# Substitutions in an antibody Fv against a Eubacteriales 2'-5' RNA ligase

The binder covers a largely helical surface of the 2'-5' RNA ligase from Eubacteriales, where leucines and aromatic side chains lie among charged and polar groups, bordered by loops. It is an antibody Fv, and each round introduces substitutions into the running best. All structures and effects described here come from computation, and none has been measured experimentally.

Target sequence, possibly a single domain: MYLISLYFDEKIEKTIQQLIDKVAEKSGNKYMIEGRVPPHITISAFETEEESKVINVIDKVMREIKRGTLNWVSIGVFKKQVIFLMPVLNEYLNNLSFLINDSLLSVSDITFNKFYMPMQWVPHTTIGKKLSEEEMIIAFKTLQNNFKMFSGQVTKIGLAKTNPYEEIKVWIL

Starting Fv: VH: EVKLVESGEGLVKPGGSLKLSCAASGFTFSSAEMSWVRQTPEKRLDWVAYIWPYVDFKYYADTVKGRFTISRDNARNTLYLQMSSLKSEDTAMYYCTRLERVGMSKWFSVWGTGTTVTVSS VL: DIVMTQSQKFMSTSVGDRVSVTCKASQNIRSYLAWYQQKSGQSPKVVIYSASTRYSGVPDRFTGSGSGTDFTLTISNVQSEDLAEYFCHQEISLDQTFGGGTKLEIK

The two are predicted to dock like this:
């Protein structure tokens, strides 16, 4: 599976990584730190055999994409396995979601993951994943005690593969 | 009634500049995806530029990139096309368009009446 | 860029006939195709989107078909008001492109 993800300025990257590390320490679940994936927001997820076409398509739109500010305001969960920080879905994120997914549509064999499509997407920065029920309780308490709202800039966009994680290309904004 | 009315027609020499305006009414302009499409004297339709709602994300045809600027004034319900370094190939009828979408499908659902740009020595 | 080709520039027909306007894409565009009608002295109007879905108010005699690279707009029981130029338009790429047009005339 391919992901297009947003990455942040150093201060926010460090702030989020510290929360990830604390949750791993307190819960004993090391899934998030073993992959060595930087803090991010995924804005598109898809399957394709045409990786080079994806790169070409995103290259064409990168001149139009600027840095923007995000505000992380809430703790959220997906089912009982994933805990995350939730940014405000502001106009910047909403427009990025449309622009990136619209541009990828021309990749002829592309199959989108519907949970990252515009208007169905819940923007999030994962702090813990593959948590047991007990690990989720610990993770939530850890974030409840350590999370304060913060703001930061999107400074990079990246294309990666998953399973295993491999960075394919990064665009600096 | 949804309505788009272009203005700013002109005769301009190569290398010159011209600004087109499009007055929109009958819909929530600030939430609309908008575009400029031109029709050459040979009747060929060329997409020119695209602007997303809410924030001014913009995308241009390669033939006009760096020379044309699309913009919007949501308070005045007005779309603009600033043209510079004009070439004879830019001679066309320019249409303001509103897009409509269902999922990932988009089309030009409303077209203005058009305004003529002529680039000639 | 995706090249859209309408091989017939002109087509002659009679009222009551069945006519088909063809459009070919240079690559697979799935069903991301629209058809526009332009009458003399008027702006284009959308007739079909998503290859086969009729836009609101378009008569049932207009049908769109095809997927991938080969598309057809069929007008059954042609009426005098259907005399226009017809353009296909791919909507799969941000770099949107149109066919060259097919002018429908009565003989």

The prefixes H: and L: mark the binder's heavy and light chains, each numbered sequentially; unprefixed residues belong to the target.

## Round 1: phenylalanine in place of L:Leu94

L:Leu94, in CDR-L3, rests against Asp102 and Ser103. The substitution is expected to reduce affinity sharply. No reliable binding pose emerges, so the cause is uncertain, although the ring may be too bulky here.

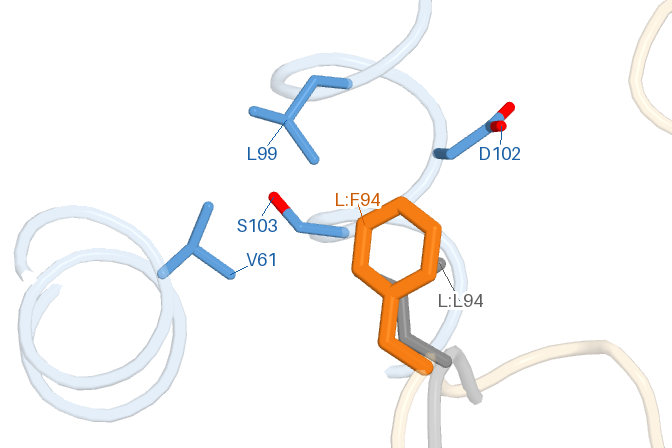
Phenylalanine in place of L:Leu94 near Val61, Leu99, Asp102 and Ser103, with the old side chain gray, the new one orange and target residues blue. In every panel, a dashed line is a polar contact in that particular model; the discussion ignores those that don't recur across predictions.

## Round 2: asparagine in place of H:Asp56, leucine in place of L:Ile92, threonine in place of L:Ser93

H:Asp56 has no stable partner, and L:Ser93 grazes Ser106. L:Ile92 packs against Leu105 and Ser106 and forms a backbone hydrogen bond with the latter. Together, the substitutions are expected to reduce affinity. The asparagine reaches Lys66 and the threonine meets Ser106, but the leucine retains only Leu105. Loss of the backbone bond may contribute.

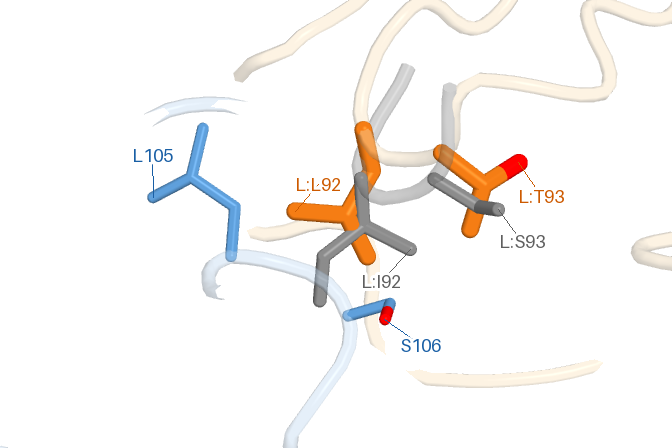
Leucine in place of L:Ile92 and threonine in place of L:Ser93, beside Leu105 and Ser106.

## Round 3: serine in place of H:Tyr54, isoleucine in place of H:Lys58, serine in place of L:Arg30

H:Tyr54 lies against Glu91, H:Lys58 brushes Glu64, and L:Arg30 hydrogen-bonds to the Leu105 backbone. A large reduction in affinity is expected. The variant cannot be placed with confidence, leaving the responsible substitution unidentified.

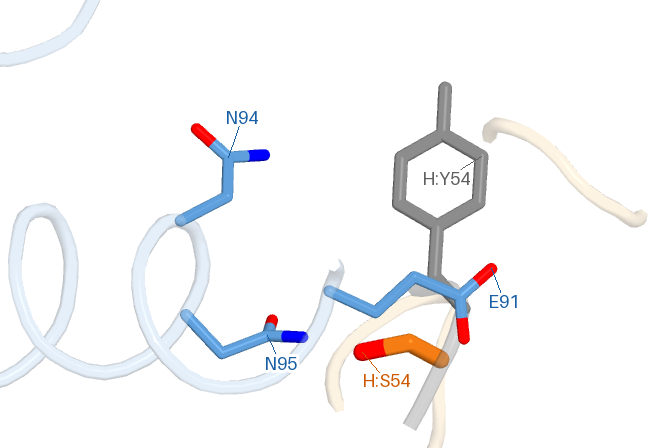
Serine in place of H:Tyr54, overlaid on the earlier pose near Glu91, Asn94 and Asn95.

## Round 4: valine in place of L:Ile29, leucine in place of L:Glu91

L:Ile29 makes no lasting contact with the target, and L:Glu91 only skims Leu105. The pair is expected to enhance affinity greatly and enters the running best.

Neither position gains a contact, but CDR-H2 shifts its interactions. H:Trp52 hydrogen-bonds to Asp102, H:Tyr54 meets Tyr92, and H:Pro53 trades its hydrogen bond with Asn95 for packing, while H:Val55 leaves Glu91 and Asn95. The benefit is probably indirect, perhaps through loop support or the removal of an acidic group near the interface.

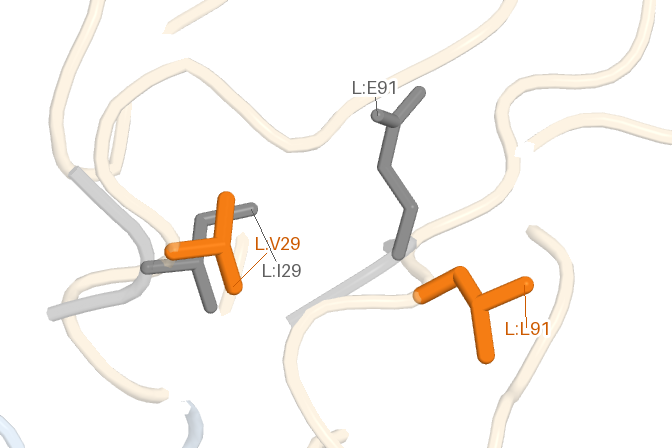
Leucine in place of L:Glu91 and valine in place of L:Ile29, with no target residue close enough to draw.

## Round 5: phenylalanine in place of L:Leu94

The first substitution returns on the new background, where the leucine still contacts Asp102 and Ser103. Again it is expected to reduce affinity substantially. The ring now lies against Leu99 and Ser103, and H:Trp52 loses its bond to Asp102. Two results in different backgrounds suggest that this site accommodates leucine better than a rigid aromatic ring.

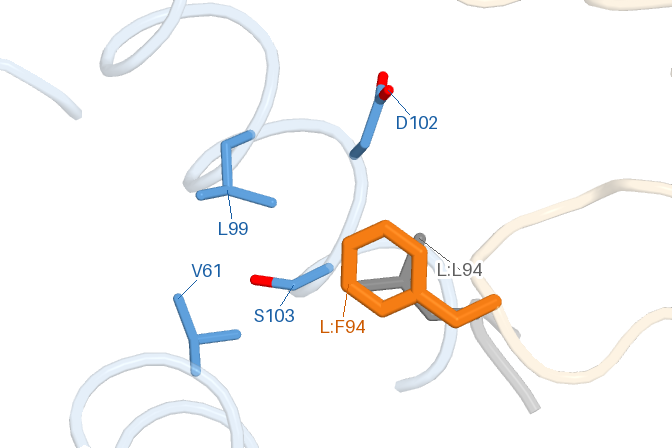
Phenylalanine in place of L:Leu94, with Val61, Leu99, Asp102 and Ser103.

## Round 6: lysine in place of H:Tyr59, arginine in place of L:Ile92, asparagine in place of L:Asp95

H:Tyr59 packs against Lys60 and Val61, and L:Asp95 forms a salt bridge with Lys60. L:Ile92 contacts Leu105 and the Ser106 backbone. The combination is expected to reduce affinity considerably.

The pose shifts, and although the arginine bonds to the backbone of Leu105, Val107 and Ser108, the lysine and asparagine have no steady partners. Adding positive charge and removing negative charge near Lys60 plausibly works against the complex.

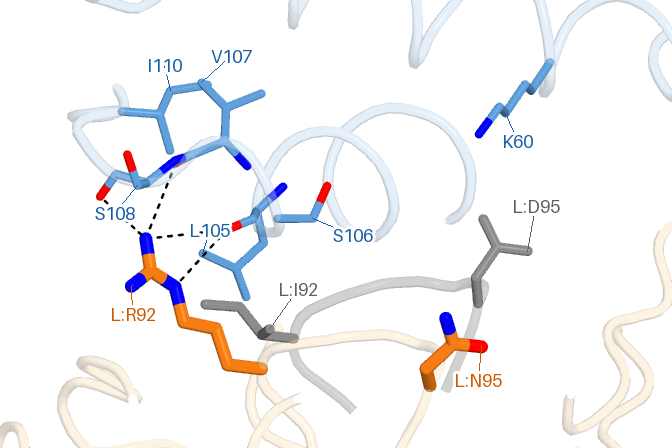
Arginine in place of L:Ile92 and asparagine in place of L:Asp95, with Lys60, Leu105, Ser106, Val107, Ser108 and Ile110.

## Round 7: glutamine in place of H:Pro53, aspartate in place of H:Lys106, valine in place of L:Leu91

H:Pro53 sits against Asn95, H:Lys106 forms a salt bridge with Asp102, and L:Leu91 grazes Leu105. These changes are expected to reduce affinity steeply, and they yield no dependable pose. Turning the salt bridge into a meeting of two carboxylates is a likely cause, though it is not tested alone.

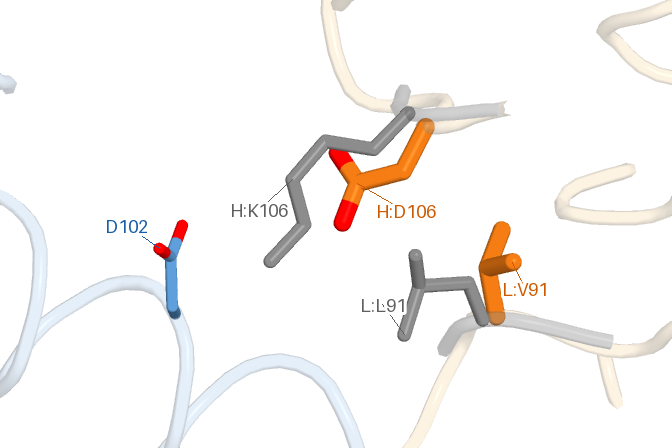
Aspartate in place of H:Lys106 and valine in place of L:Leu91, overlaid on the earlier pose near Asp102.

## Round 8: isoleucine in place of H:Glu33

In CDR-H1, H:Glu33 holds a negative charge close to that of Asp102. Its replacement is expected to enhance affinity and is carried forward. The isoleucine makes no stable contact, so relief of repulsion is the simplest explanation. Nearby, H:Trp52 loses its Asp102 hydrogen bond and meets Phe98, while H:Val55 gains packing with Tyr92 and a backbone bond with Lys66.

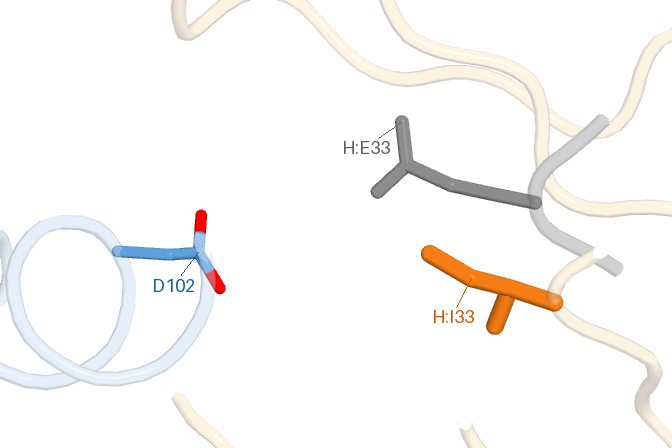
Isoleucine in place of H:Glu33, near Asp102.

## Round 9: arginine in place of L:Tyr32

L:Tyr32, in CDR-L1, rests on Leu105. Affinity is expected to remain about the same, and the tyrosine stays. The arginine forms a salt bridge with Asp102, which may merely offset the lost packing here and between L:Leu94 and Ser103.

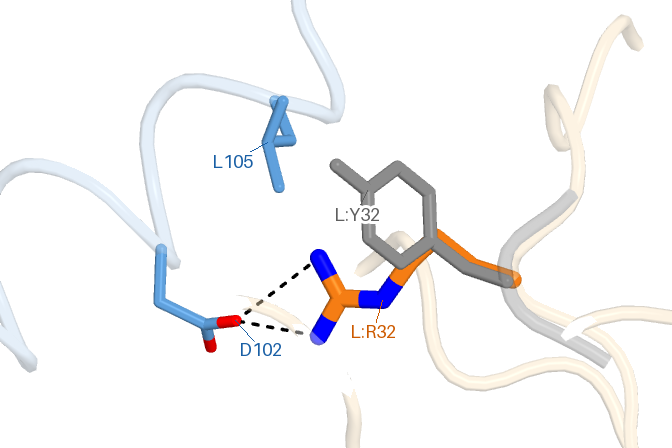
Arginine in place of L:Tyr32, with Asp102 and Leu105.

## Round 10: isoleucine in place of H:Tyr50, valine in place of H:Trp52, phenylalanine in place of H:Tyr54

Within CDR-H2, H:Tyr50 has no consistent partner, H:Trp52 spans Phe98, Leu99 and Asp102, and H:Tyr54 touches Glu91. The set is expected to enhance affinity, and all three join the running best.

The valine packs against Asn95 and the phenylalanine against Glu91 and Tyr92, while the new isoleucine stays out of contact. H:Ser31 gains a hydrogen bond to Glu91, H:Ile33 reaches Phe98, and H:Pro53 recovers its bond to Asn95. Smaller side chains may let the loops settle against the helix, but individual contributions are unresolved.

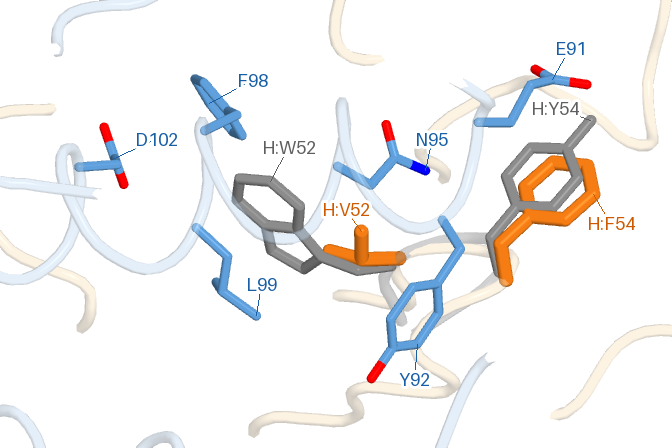
Phenylalanine in place of H:Tyr54 and valine in place of H:Trp52, with Glu91, Tyr92, Asn95, Phe98, Leu99 and Asp102.

## Round 11: glycine in place of L:Tyr32, alanine in place of L:Leu94

The original side chains pack against Leu105 and Ser103, respectively. Shortening both is expected to reduce affinity markedly. Neither replacement holds a contact, which suggests that the light chain needs side-chain bulk against this stretch of helix.

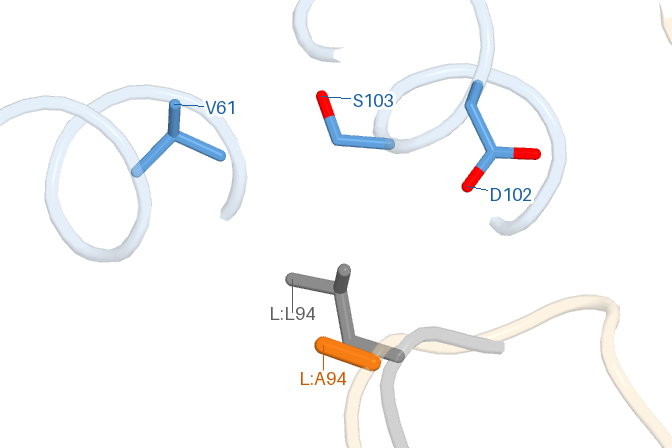
Alanine in place of L:Leu94, with Val61, Asp102 and Ser103.

## Round 12: valine in place of H:Phe54, leucine in place of H:Gly103, isoleucine in place of L:Tyr32

H:Phe54 covers Glu91 and Tyr92, L:Tyr32 meets Leu105, and H:Gly103 in CDR-H3 lightly touches Phe98, Pro118 and Met119. The expected reduction in affinity is large. The valine and isoleucine keep the same partners and the leucine packs against Met119, so the contacts do not explain the result. Lost aromatic surface or strain from replacing glycine might.

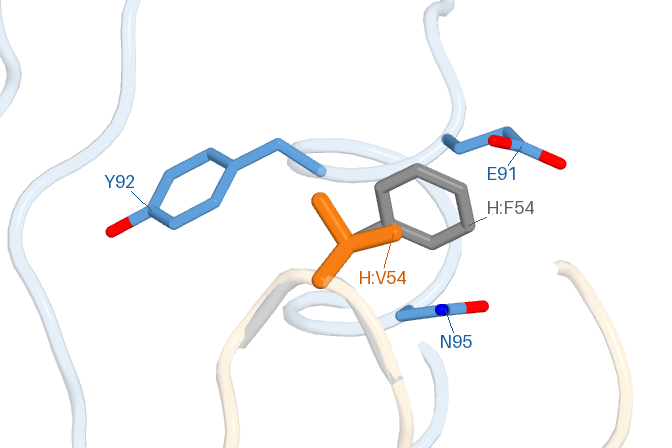
Valine in place of H:Phe54, with Glu91, Tyr92 and Asn95.

## Round 13: tyrosine in place of H:Val55, tyrosine in place of H:Asp56, serine in place of H:Gly103

H:Val55 packs against Tyr92, Asn95 and Leu96 and bonds to the Lys66 backbone. H:Asp56 now forms a salt bridge with Lys66, and H:Gly103 makes only its glancing contacts. This variant is expected to reduce affinity by a wide margin.

The serine bonds to the Pro118 backbone, but H:Tyr55 keeps only Tyr92 and H:Tyr56 has no steady partner. H:Ser31 and H:Pro53 also lose their hydrogen bonds, suggesting that the two rings unseat the loop.

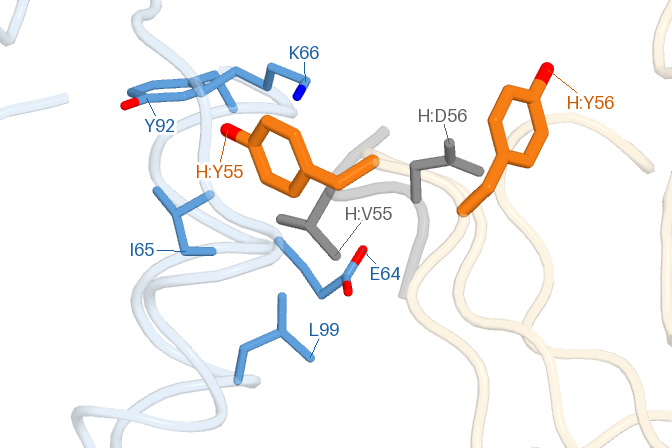
Tyrosine in place of both H:Val55 and H:Asp56, with the old binder overlaid on the new pose near Glu64, Ile65, Lys66, Tyr92 and Leu99.

## Round 14: glycine in place of H:Phe54, phenylalanine in place of H:Met104

H:Phe54 lies over Glu91 and Tyr92, while H:Met104 contacts Asn101, Asp102, Leu105, Met117 and Pro118. The two changes are expected to reduce affinity. The new phenylalanine exchanges Asp102 for Phe112, the glycine scarcely reaches the target, and H:Val55 loses its bond with Lys66. Weaker CDR-H2 packing could account for this, leaving the effect of the methionine substitution uncertain.

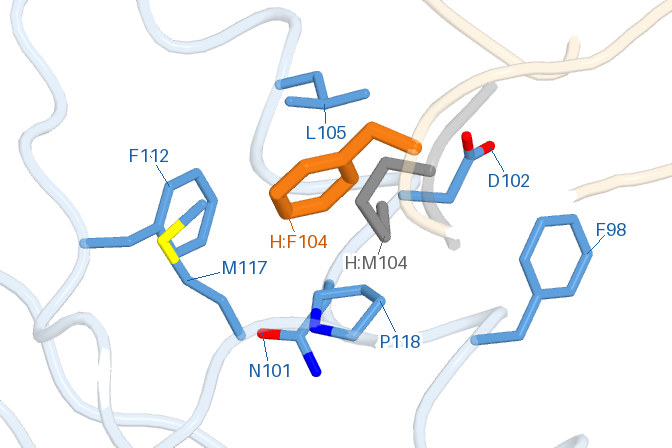
Phenylalanine in place of H:Met104, with Phe98, Asn101, Asp102, Leu105, Phe112, Met117 and Pro118.

## Round 15: glutamine in place of L:Arg30

L:Arg30 hydrogen-bonds to the backbone of Leu105 and Val107. The substitution is expected to leave affinity essentially unchanged and is not adopted. Glutamine only brushes Leu105, so those bonds appear to add little, perhaps because water competes for them.

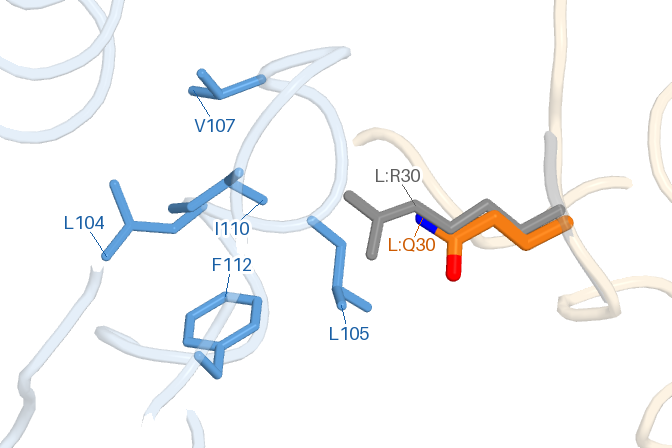
Glutamine in place of L:Arg30, with Leu104, Leu105, Val107, Ile110 and Phe112.

## Round 16: asparagine in place of H:Asp56, histidine in place of H:Tyr59, glutamine in place of H:Arg101

H:Asp56 pairs with Lys66, H:Tyr59 now just grazes Lys60, and H:Arg101 bonds to Asn95 while lying against Phe98. Lower affinity is expected. The asparagine and glutamine preserve the packing, but the salt bridge and hydrogen bond disappear, and the histidine has no stable contact. Either lost polar interaction could contribute.

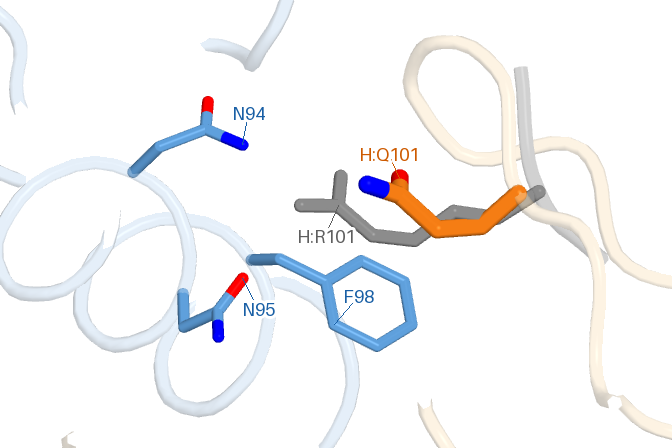
Glutamine in place of H:Arg101, with Asn94, Asn95 and Phe98.

## The resulting design

The best design overall combines the substitutions of rounds 4, 8 and 10. It has a confidently predicted interface and is expected to enhance affinity greatly over the starting Fv.

Final Fv: VH: EVKLVESGEGLVKPGGSLKLSCAASGFTFSSAIMSWVRQTPEKRLDWVAIIVPFVDFKYYADTVKGRFTISRDNARNTLYLQMSSLKSEDTAMYYCTRLERVGMSKWFSVWGTGTTVTVSS VL: DIVMTQSQKFMSTSVGDRVSVTCKASQNVRSYLAWYQQKSGQSPKVVIYSASTRYSGVPDRFTGSGSGTDFTLTISNVQSEDLAEYFCHQLISLDQTFGGGTKLEIK

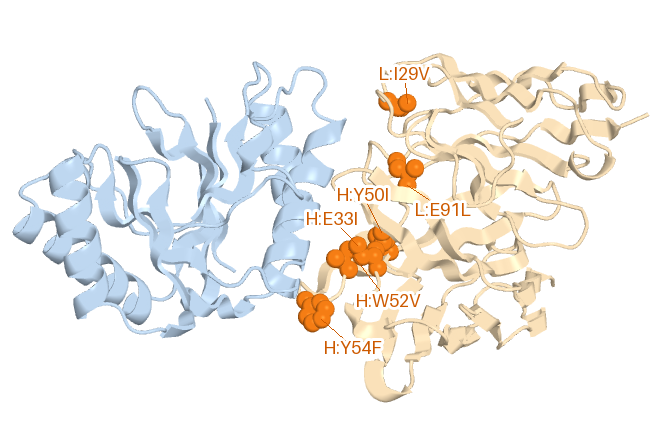
The final complex, with the target pale blue, the binder pale orange and side chains that differ from the start as orange spheres.

## What the target asks of a binder

The predictions favor nonpolar packing along the helix from Glu91 to Leu105. At one end, aromatic H:Phe54 and compact H:Val52, H:Pro53 and H:Val55 cover Glu91, Tyr92, Asn95 and Leu96, with H:Phe57 against Val61, Glu64 and Leu99. At the other, H:Met104, L:Tyr32 and L:Ile92 gather around Leu105, and L:Leu94 meets Ser103. Behind these contacts, L:Val29 and L:Leu91 are favored as a pair.

The predictions also favor complementary charge, with H:Lys106 at Asp102, H:Asp56 at Lys66 and uncharged isoleucine in place of H:Glu33. H:Arg101 supplies a hydrogen bond to Asn95, whereas the bonds of L:Arg30 appear dispensable.

The clearest features to avoid are an acidic side chain at H:33, beside Asp102, and phenylalanine at L:94. Evidence from combined substitutions also argues against bulky rings at H:55 and H:56, small residues at H:54, replacing H:Gly103, shortening L:Tyr32 and L:Leu94 together, and adding positive charge near Lys60.